# Tuning a nanobody against a Methylotenera phosphopantetheine-binding protein

Target, the phosphopantetheine-binding protein: MTINEKKIPSVEEVSNALAKMIADKMEIDITTVLPESNLQELGLDSLDTFDIIFSAEDYFKIKVPNDQVKITTLQDVAVLVHQLILSQKS

Starting nanobody: QVKLEESGGGLVQAGGSLRLSCAASGRSLRNSDVGWFRQTPGKERELVAAIRAEDGRTHYADSVKGRFTISRDNAKSTVYLQMNSLKPEDTAVYYCAAHDHDTGELYWGPGTQVTVSS

Predicted complex (target, then binder):
Amino acid sequence: MTINEKKIPSVEEVSNALAKMIADKMEIDITTVLPESNLQELGLDSLDTFDIIFSAEDYFKIKVPNDQVKITTLQDVAVLVHQLILSQKS
Amino acid sequence: QVKLEESGGGLVQAGGSLRLSCAASGRSLRNSDVGWFRQTPGKERELVAAIRAEDGRTHYADSVKGRFTISRDNAKSTVYLQMNSLKPEDTAVYYCAAHDHDTGELYWGPGTQVTVSS
């Protein structure tokens, strides 16, 4: 029986991966990085936010299109990334 | 809606210079942080240079410090990347990206190719 290498993570699994990326970058406890957390209030500036999005591109092997996106919380990034995984890997 | 478009890319010999432009239309870049990123095939996009809104603070990747300069002209809603002393390893597609603090929106342009020949 072959495990399908195209396993699609849930939005929660995506959020957890992004939370780890953020916690590592900001050197804070991952338990303080919640889906509803405001990224600016966690201390991320605009460049940090771009870095997280582009790290997600590499980690999940997706391409974030050059459309305008509104990003305020961790959940905003997680939903965006999850939708891209679904559309680009299905 | 804000539109970003990069220009000024092309083919240049090693040691040469190029000036990239990132033009915004529809809204001022006054309240936007702007960054230049580059990507080679098979790699993630990497930050090259950035300029903050209002205070104009700049940041550069170690690989380009002393060679590249980012600047902003808010009257023209344009950000520039002056690239000097170019090397073959600078060959990439260059993207400008913006985070508009008024709207919370992030966006980037379609990219411009820079090719540095030896």
């Amino acid at each position: 029986m072959t495990i399908n290498e195209k396993k699609i993570p849930s939005v929660e699994e995506v959020s957890n991966a992004l939370a780890k990326m953020i916690a590592d970058k900001m050197e804070i406890d991952i338990t303080t990085v919640l889906p509803e957390s405001n990224l600016q209030e966690l201390g991320l500036d605009s460049l940090d936010t771009f870095d997280i999005i582009f790290s997600a591109e590499d980690y999940f092997k997706i391409k974030v299109p050059n459309d305008q996106v509104k990003i305020t919380t961790l959940q905003d990034v997680a939903v965006l990334v999850h939708q891209l995984i679904l559309s680009q890997k299905s | 809606q804000v539109k970003l478009e990069e220009s000024g890319g092309g083919l240049v010999q090693a040691g040469g210079s190029l000036r990239l432009s990132c033009a915004a239309s529809g809204r001022s870049l006054r309240n936007s942080d702007v960054g230049w990123f580059r990507q080679t095939p098979g790699k993630e996009r990497e930050l090259v240079a950035a300029i903050r809104a209002e205070d104009g603070r700049t940041h550069y990747a170690d690989s380009v410090k002393g060679r590249f300069t980012i600047s902003r002209d808010n009257a023209k809603s344009t950000v520039y990347l002056q690239m000097n002393s170019l090397k073959p390893e600078d060959t990439a597609v260059y993207y400008c990206a913006a985070h508009d603090h008024d709207t919370g929106e992030l966006y980037w342009g379609p990219g411009t190719q820079v090719t540095v020949s030896s």

The site combined a helical face of the target (S46, L47, F50, F54) with a loop and strand running from V64 to T72. The binder's CDR3 spanned both, while CDR1, CDR2 and part of the framework met the helical side. Numbering is sequential along each chain, not an antibody scheme.

All structures and binding effects here are a model's computed guesses, and none was measured. Each variant was built on the incumbent, the best design up to that point, and compared with it.

## CDR3 and its neighbors around target F50

The first swap was L106->D. This CDR3 leucine packed against target T49, F50 and I71, with a backbone hydrogen bond to V69. The variant was predicted to reduce affinity sharply. The model found no reliable pose, plausibly because a charged carboxylate is costly to bury on a mostly nonpolar patch.

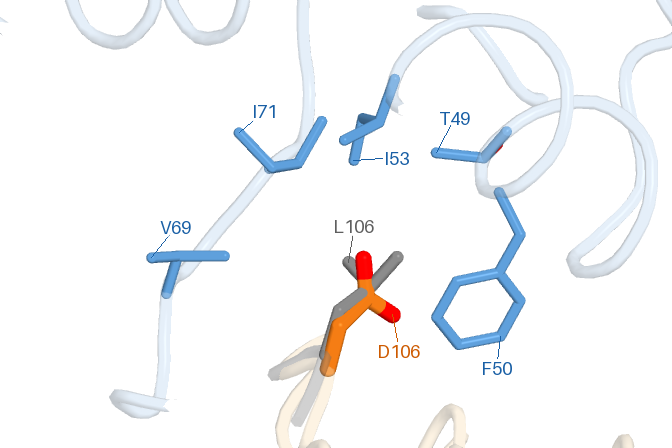
L106->D overlaid on the earlier pose near target F50 and I71, with the old side chain gray, the new one orange and target residues blue. Throughout, dashed lines are the polar contacts of just the one model drawn; only those that persist from model to model count as bonds in the text.

Next came D33->S, A98->L and G104->P together. In CDR1, D33 hydrogen-bonded to target S46, while A98 only brushed target F50 and G104 grazed V69 through I71. The set was expected to lower affinity. With no dependable pose and several swaps at once, the cause stayed unclear.

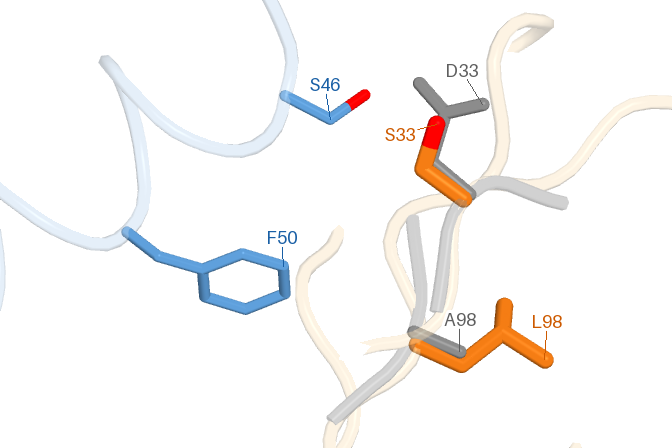
D33->S and A98->L overlaid on the earlier pose, beside target S46 and F50.

Another variant combined E54->V, G104->N and Y107->R. E54 in CDR2 had no steady contact, G104 skimmed the target strand, and Y107 rested on target Q68. Introducing these increased predicted affinity, making this the incumbent. N104 hydrogen-bonded to target T72 and the I71 backbone, R107 stayed on Q68, and V54 remained out of contact. The new bonds offer an explanation, but no swap was isolated.

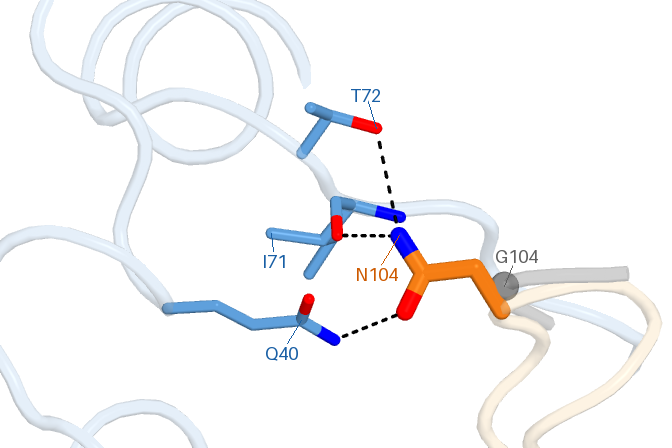
G104->N with target Q40, I71 and T72.

H99->I replaced a CDR3 histidine that hydrogen-bonded to target S46 and packed on S46 and F50. It was predicted to weaken binding greatly. No convincing pose emerged. Isoleucine offers nonpolar surface but no side-chain hydrogen bond, which this spot may need.

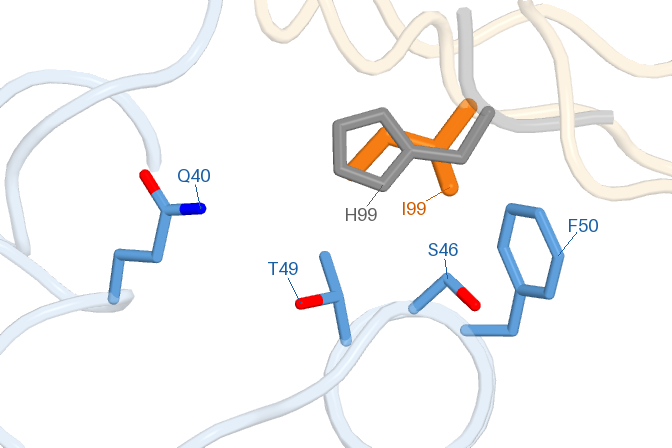
H99->I with target S46, T49 and F50.

R107->V changed the residue lying against target Q68. It was expected to leave affinity about intact, and the incumbent stayed. Valine packed on Q68 too, suggesting that the contact did not need arginine's charge.

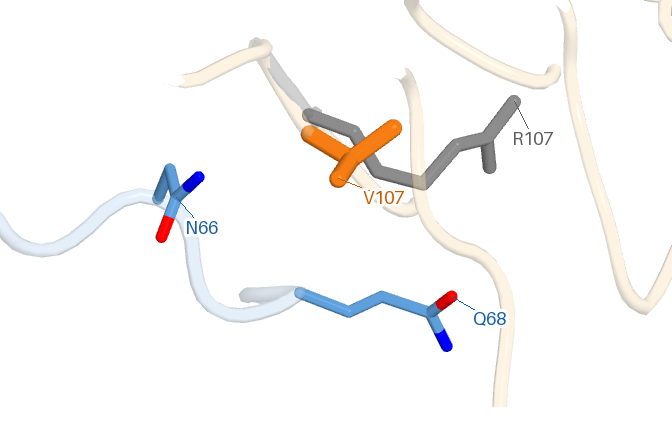
R107->V with target N66 and Q68.

L106->Y revisited the leucine, now packed on target T49, F50, V69 and I71. The swap increased computed affinity and was carried forward. Tyrosine kept the packing on T49, F50 and I71 and the V69 backbone bond, while binder N104 gained a backbone-to-backbone bond with target I71. The broad ring may have filled the patch better and helped seat the loop.

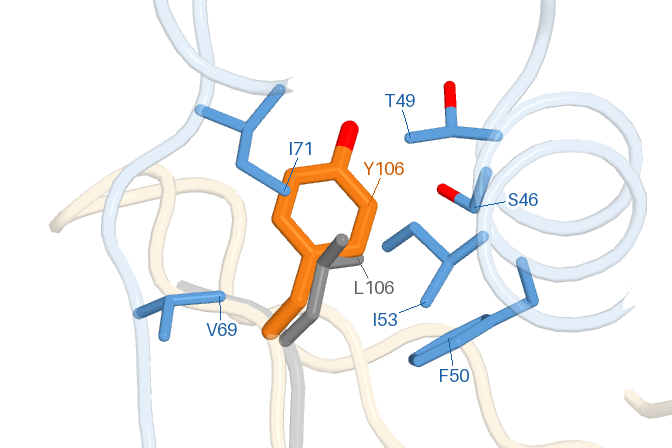
L106->Y among target T49, F50, V69 and I71.

## CDR1 and the target's S46 corner

G35->D added a side chain where CDR1 only grazed target L47. Compared with the incumbent, it was predicted to reduce affinity. Aspartate merely brushed target S46, L47 and F50. Despite some gains elsewhere, binder A50 lost target L47 and binder W108 lost its bond to the target P65 backbone. The extra atoms probably disturbed a close fit.

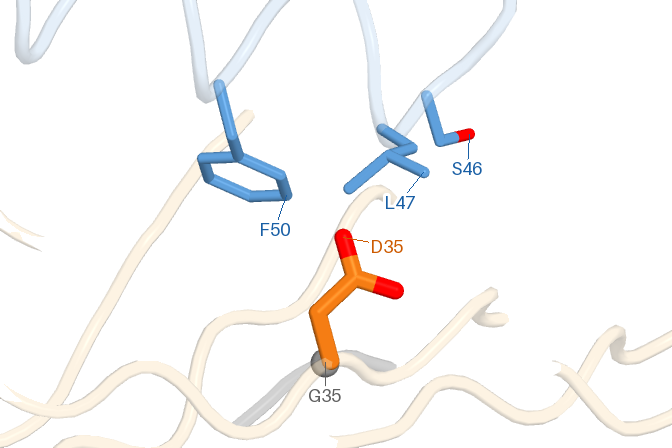
G35->D near target S46, L47 and F50.

H101->R altered a CDR3 residue with only a glancing contact to target S46. It was expected to lower affinity. Arginine touched S46 just as lightly and binder W108 gained packing on target F54, so the contacts did not explain the drop.

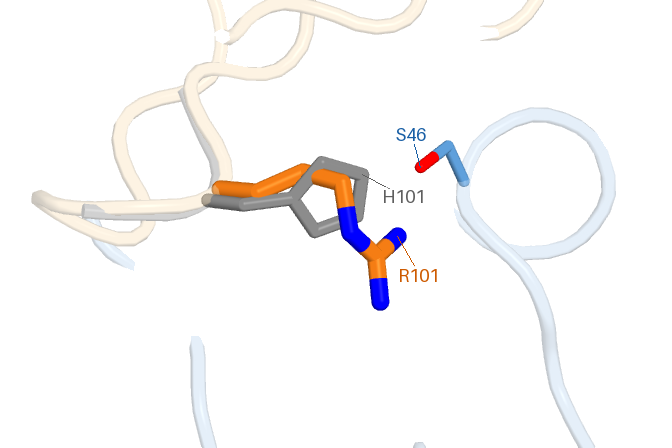
H101->R beside target S46.

## CDR3 along the target's loop and strand

R107->L again replaced the arginine on target Q68. It left predicted affinity essentially unchanged and was not kept. Leucine packed on target D67 and Q68, and binder E105 also reached Q68. Extra contacts at this apparently tolerant edge seemed to count for little.

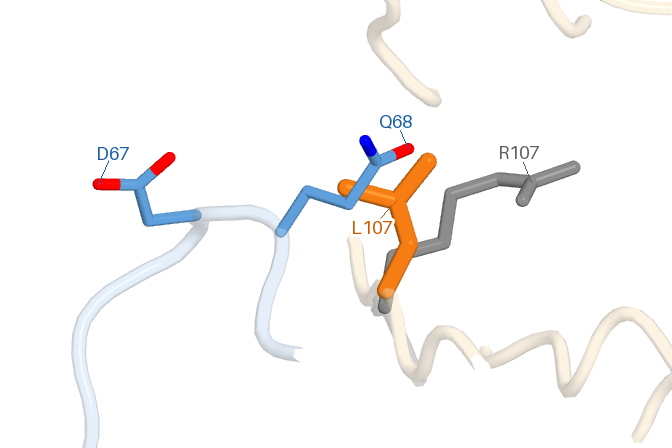
R107->L with target D67 and Q68.

E105->D shortened an acid that packed against target K70. This was predicted to enhance affinity and became the incumbent. Aspartate formed a salt bridge with K70 and packed on Q68 and K70, while the binder's T103 backbone gained a hydrogen bond to K70. The shorter chain likely placed the same charge better.

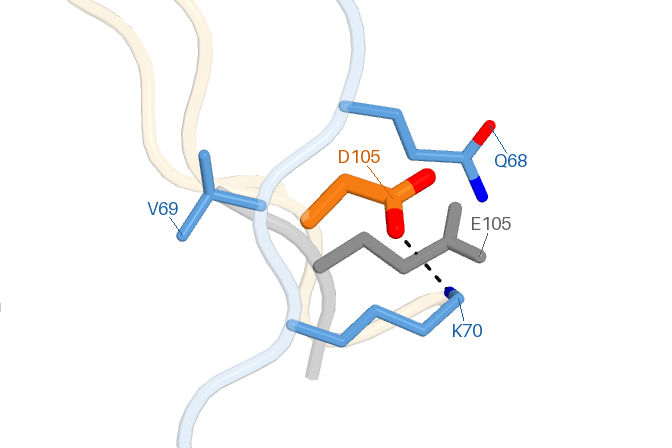
E105->D with target Q68, V69 and K70.

## The helical face, from target D45 to F54

D33->S, H99->T and Y106->T went in together. D33 and H99 both hydrogen-bonded to target S46, H99 and Y106 packed on F50, and Y106 also met T49 and V69. The combination was expected to lower affinity severely. It gave no trustworthy pose. Smaller side chains may have fallen short of their partners, though the blame could not be divided.

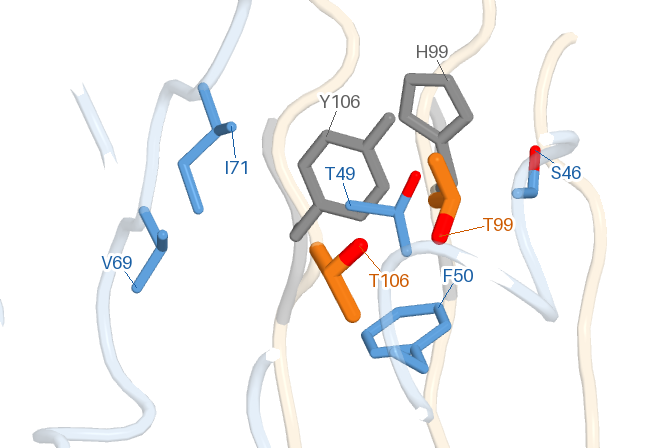
Y106->T and H99->T overlaid on the earlier pose, near target S46, F50 and I71.

R52->Y changed a CDR2 arginine that had formed a salt bridge with target D45 at the start but held no steady contact in the incumbent. It increased modelled affinity and was kept. Tyrosine hydrogen-bonded to D45 and packed on target D45 and L47. Binder W108 gained a backbone bond with target N66, although D105 and R107 came off target Q68. A ring tipped with a hydroxyl plausibly suited an acid next to a leucine.

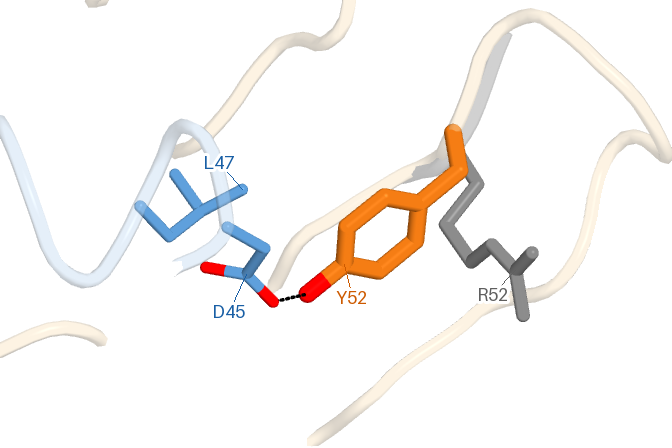
R52->Y with target D45 and L47.

D33->Y put a ring in place of the aspartate bonded to target S46. It was predicted to reduce affinity substantially. Tyrosine packed on target S46, L47 and F50 but lacked the hydrogen bond, and binder Y52 lost its hold on target D45 and L47. The bulk probably displaced that neighbor.

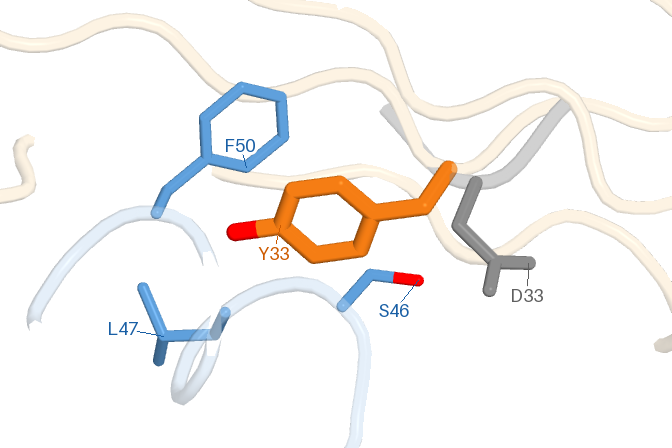
D33->Y with target S46, L47 and F50.

H99->Y enlarged the histidine that bonded to target S46 and packed on F50. This was expected to lower affinity by a wide margin. Tyrosine still touched S46 but lost both the bond and the F50 packing, and binder N104 let go of target T72. Together with the isoleucine result, this suggested that histidine's size and polarity both mattered.

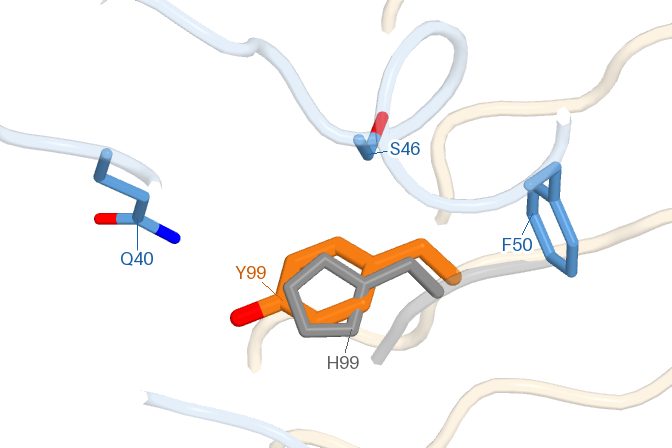
H99->Y with target Q40, S46 and F50.

A97->W, A98->F and N104->L came as a set. A97 packed on target F50, A98 barely reached it, and N104 bonded to target I71 and T72. Introducing them greatly decreased predicted affinity. W97 spread over target S46, L47 and F50 while binder F37 and H99 lost F50. F98 had no steady contact, and L104 only grazed the strand. Crowding, lost hydrogen bonds or both could have been responsible.

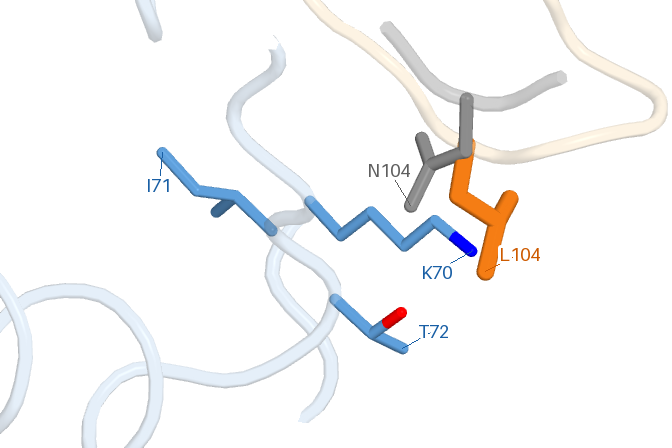
N104->L with target K70, I71 and T72.

V34->F, A97->T and R107->I were also combined. V34 brushed target L47, A97 sat on F50, and R107 now lay against D67. The variant was predicted to bind more weakly. F34 and I107 made only faint contacts, and T97 packed on target F50 and F54. Binder H99 lost F50, and W108 lost its backbone-to-backbone bond with target N66. Threonine may have crowded H99, but it was not tried alone.

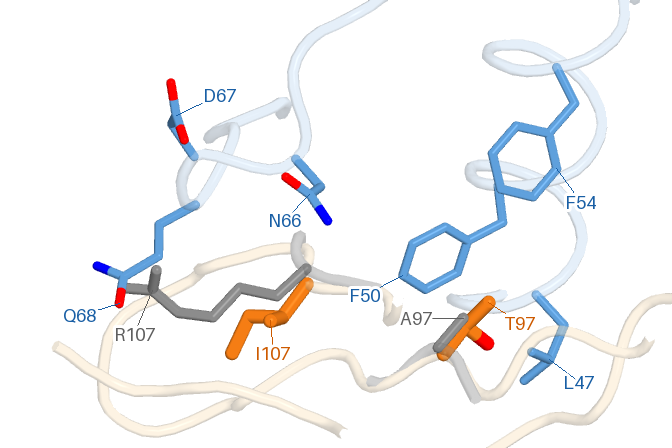
R107->I and A97->T with target F50, F54, D67 and Q68.

## CDR1 opposite target L47

G35->N returned to the glycine that grazed target L47. It was expected to lower affinity steeply. Asparagine barely met target L47 and F50, while binder A50 and Y52 both lost their packing on that leucine. Since asparagine is neutral, size looked like a better explanation than charge.

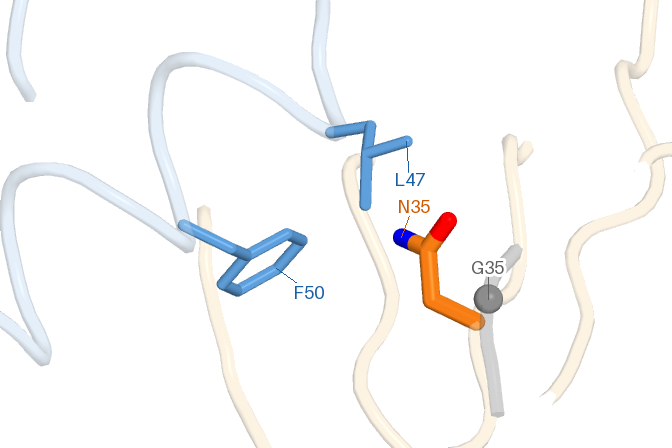
G35->N near target L47 and F50.

G35->R placed a long, basic side chain at the same lightly touching position. It caused a large fall in predicted affinity. Arginine hydrogen-bonded to target S46 and packed on S46 and L47, but binder D33 lost its own hold on S46. Like the other swaps here, it seemed to make room at a neighbor's expense.

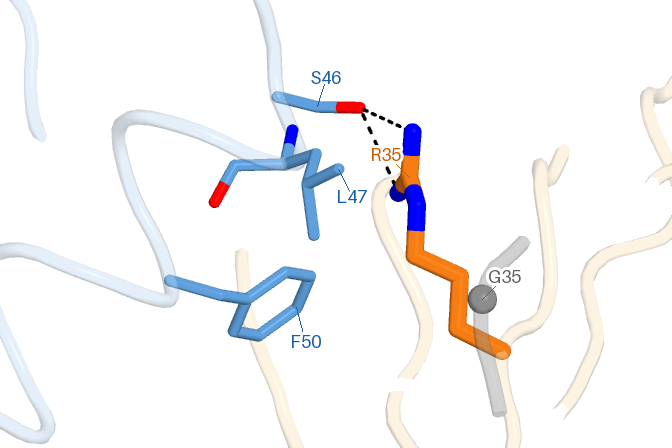
G35->R with target S46, L47 and F50.

## What this target wants from a binder

The best design overall carried R52->Y, E54->V, G104->N, E105->D, L106->Y and Y107->R. It was predicted to bind far better than the start, with a confidently modelled interface.

Final nanobody: QVKLEESGGGLVQAGGSLRLSCAASGRSLRNSDVGWFRQTPGKERELVAAIYAVDGRTHYADSVKGRFTISRDNAKSTVYLQMNSLKPEDTAVYYCAAHDHDTNDYRWGPGTQVTVSS

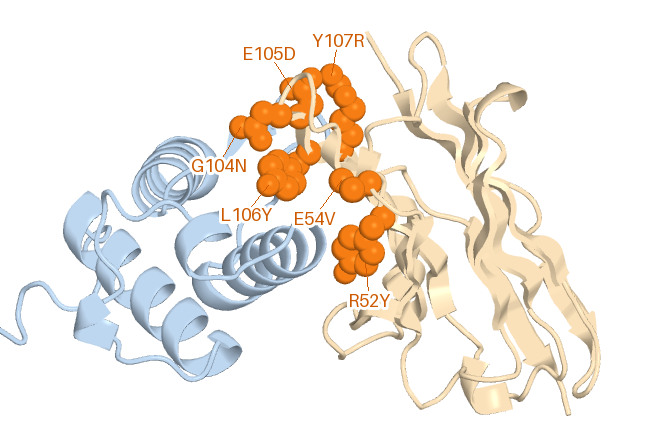
The final complex, with the target pale blue, the binder pale orange and side chains that differ from the start as orange spheres.

The predictions favor a nonpolar core over target L47, F50 and F54, supplied by binder F37, L47, A50, A97 and W108, with a large hydrophobic side chain at 106, where tyrosine did best. Around it they favor well-placed polar groups: binder D33 and H99 for target S46, Y52 for D45, and the short acid D105 for K70. Binder N104 bonded to target I71 and T72, though its benefit was never isolated. Backbone bonds to target N66 and V69 and a salt bridge from binder R45 to target E57 completed the modelled fit.

Binder position 107 tolerated arginine, valine or leucine. The predictions argue against an acid at 106, replacing H99, a bulky ring at 33, arginine at 101 and any added side chain at G35. Enlarging A97 also looked risky, though it was only tried in combination. Above all, they disfavor new contacts that push aside the residues already holding target S46, L47 and F50.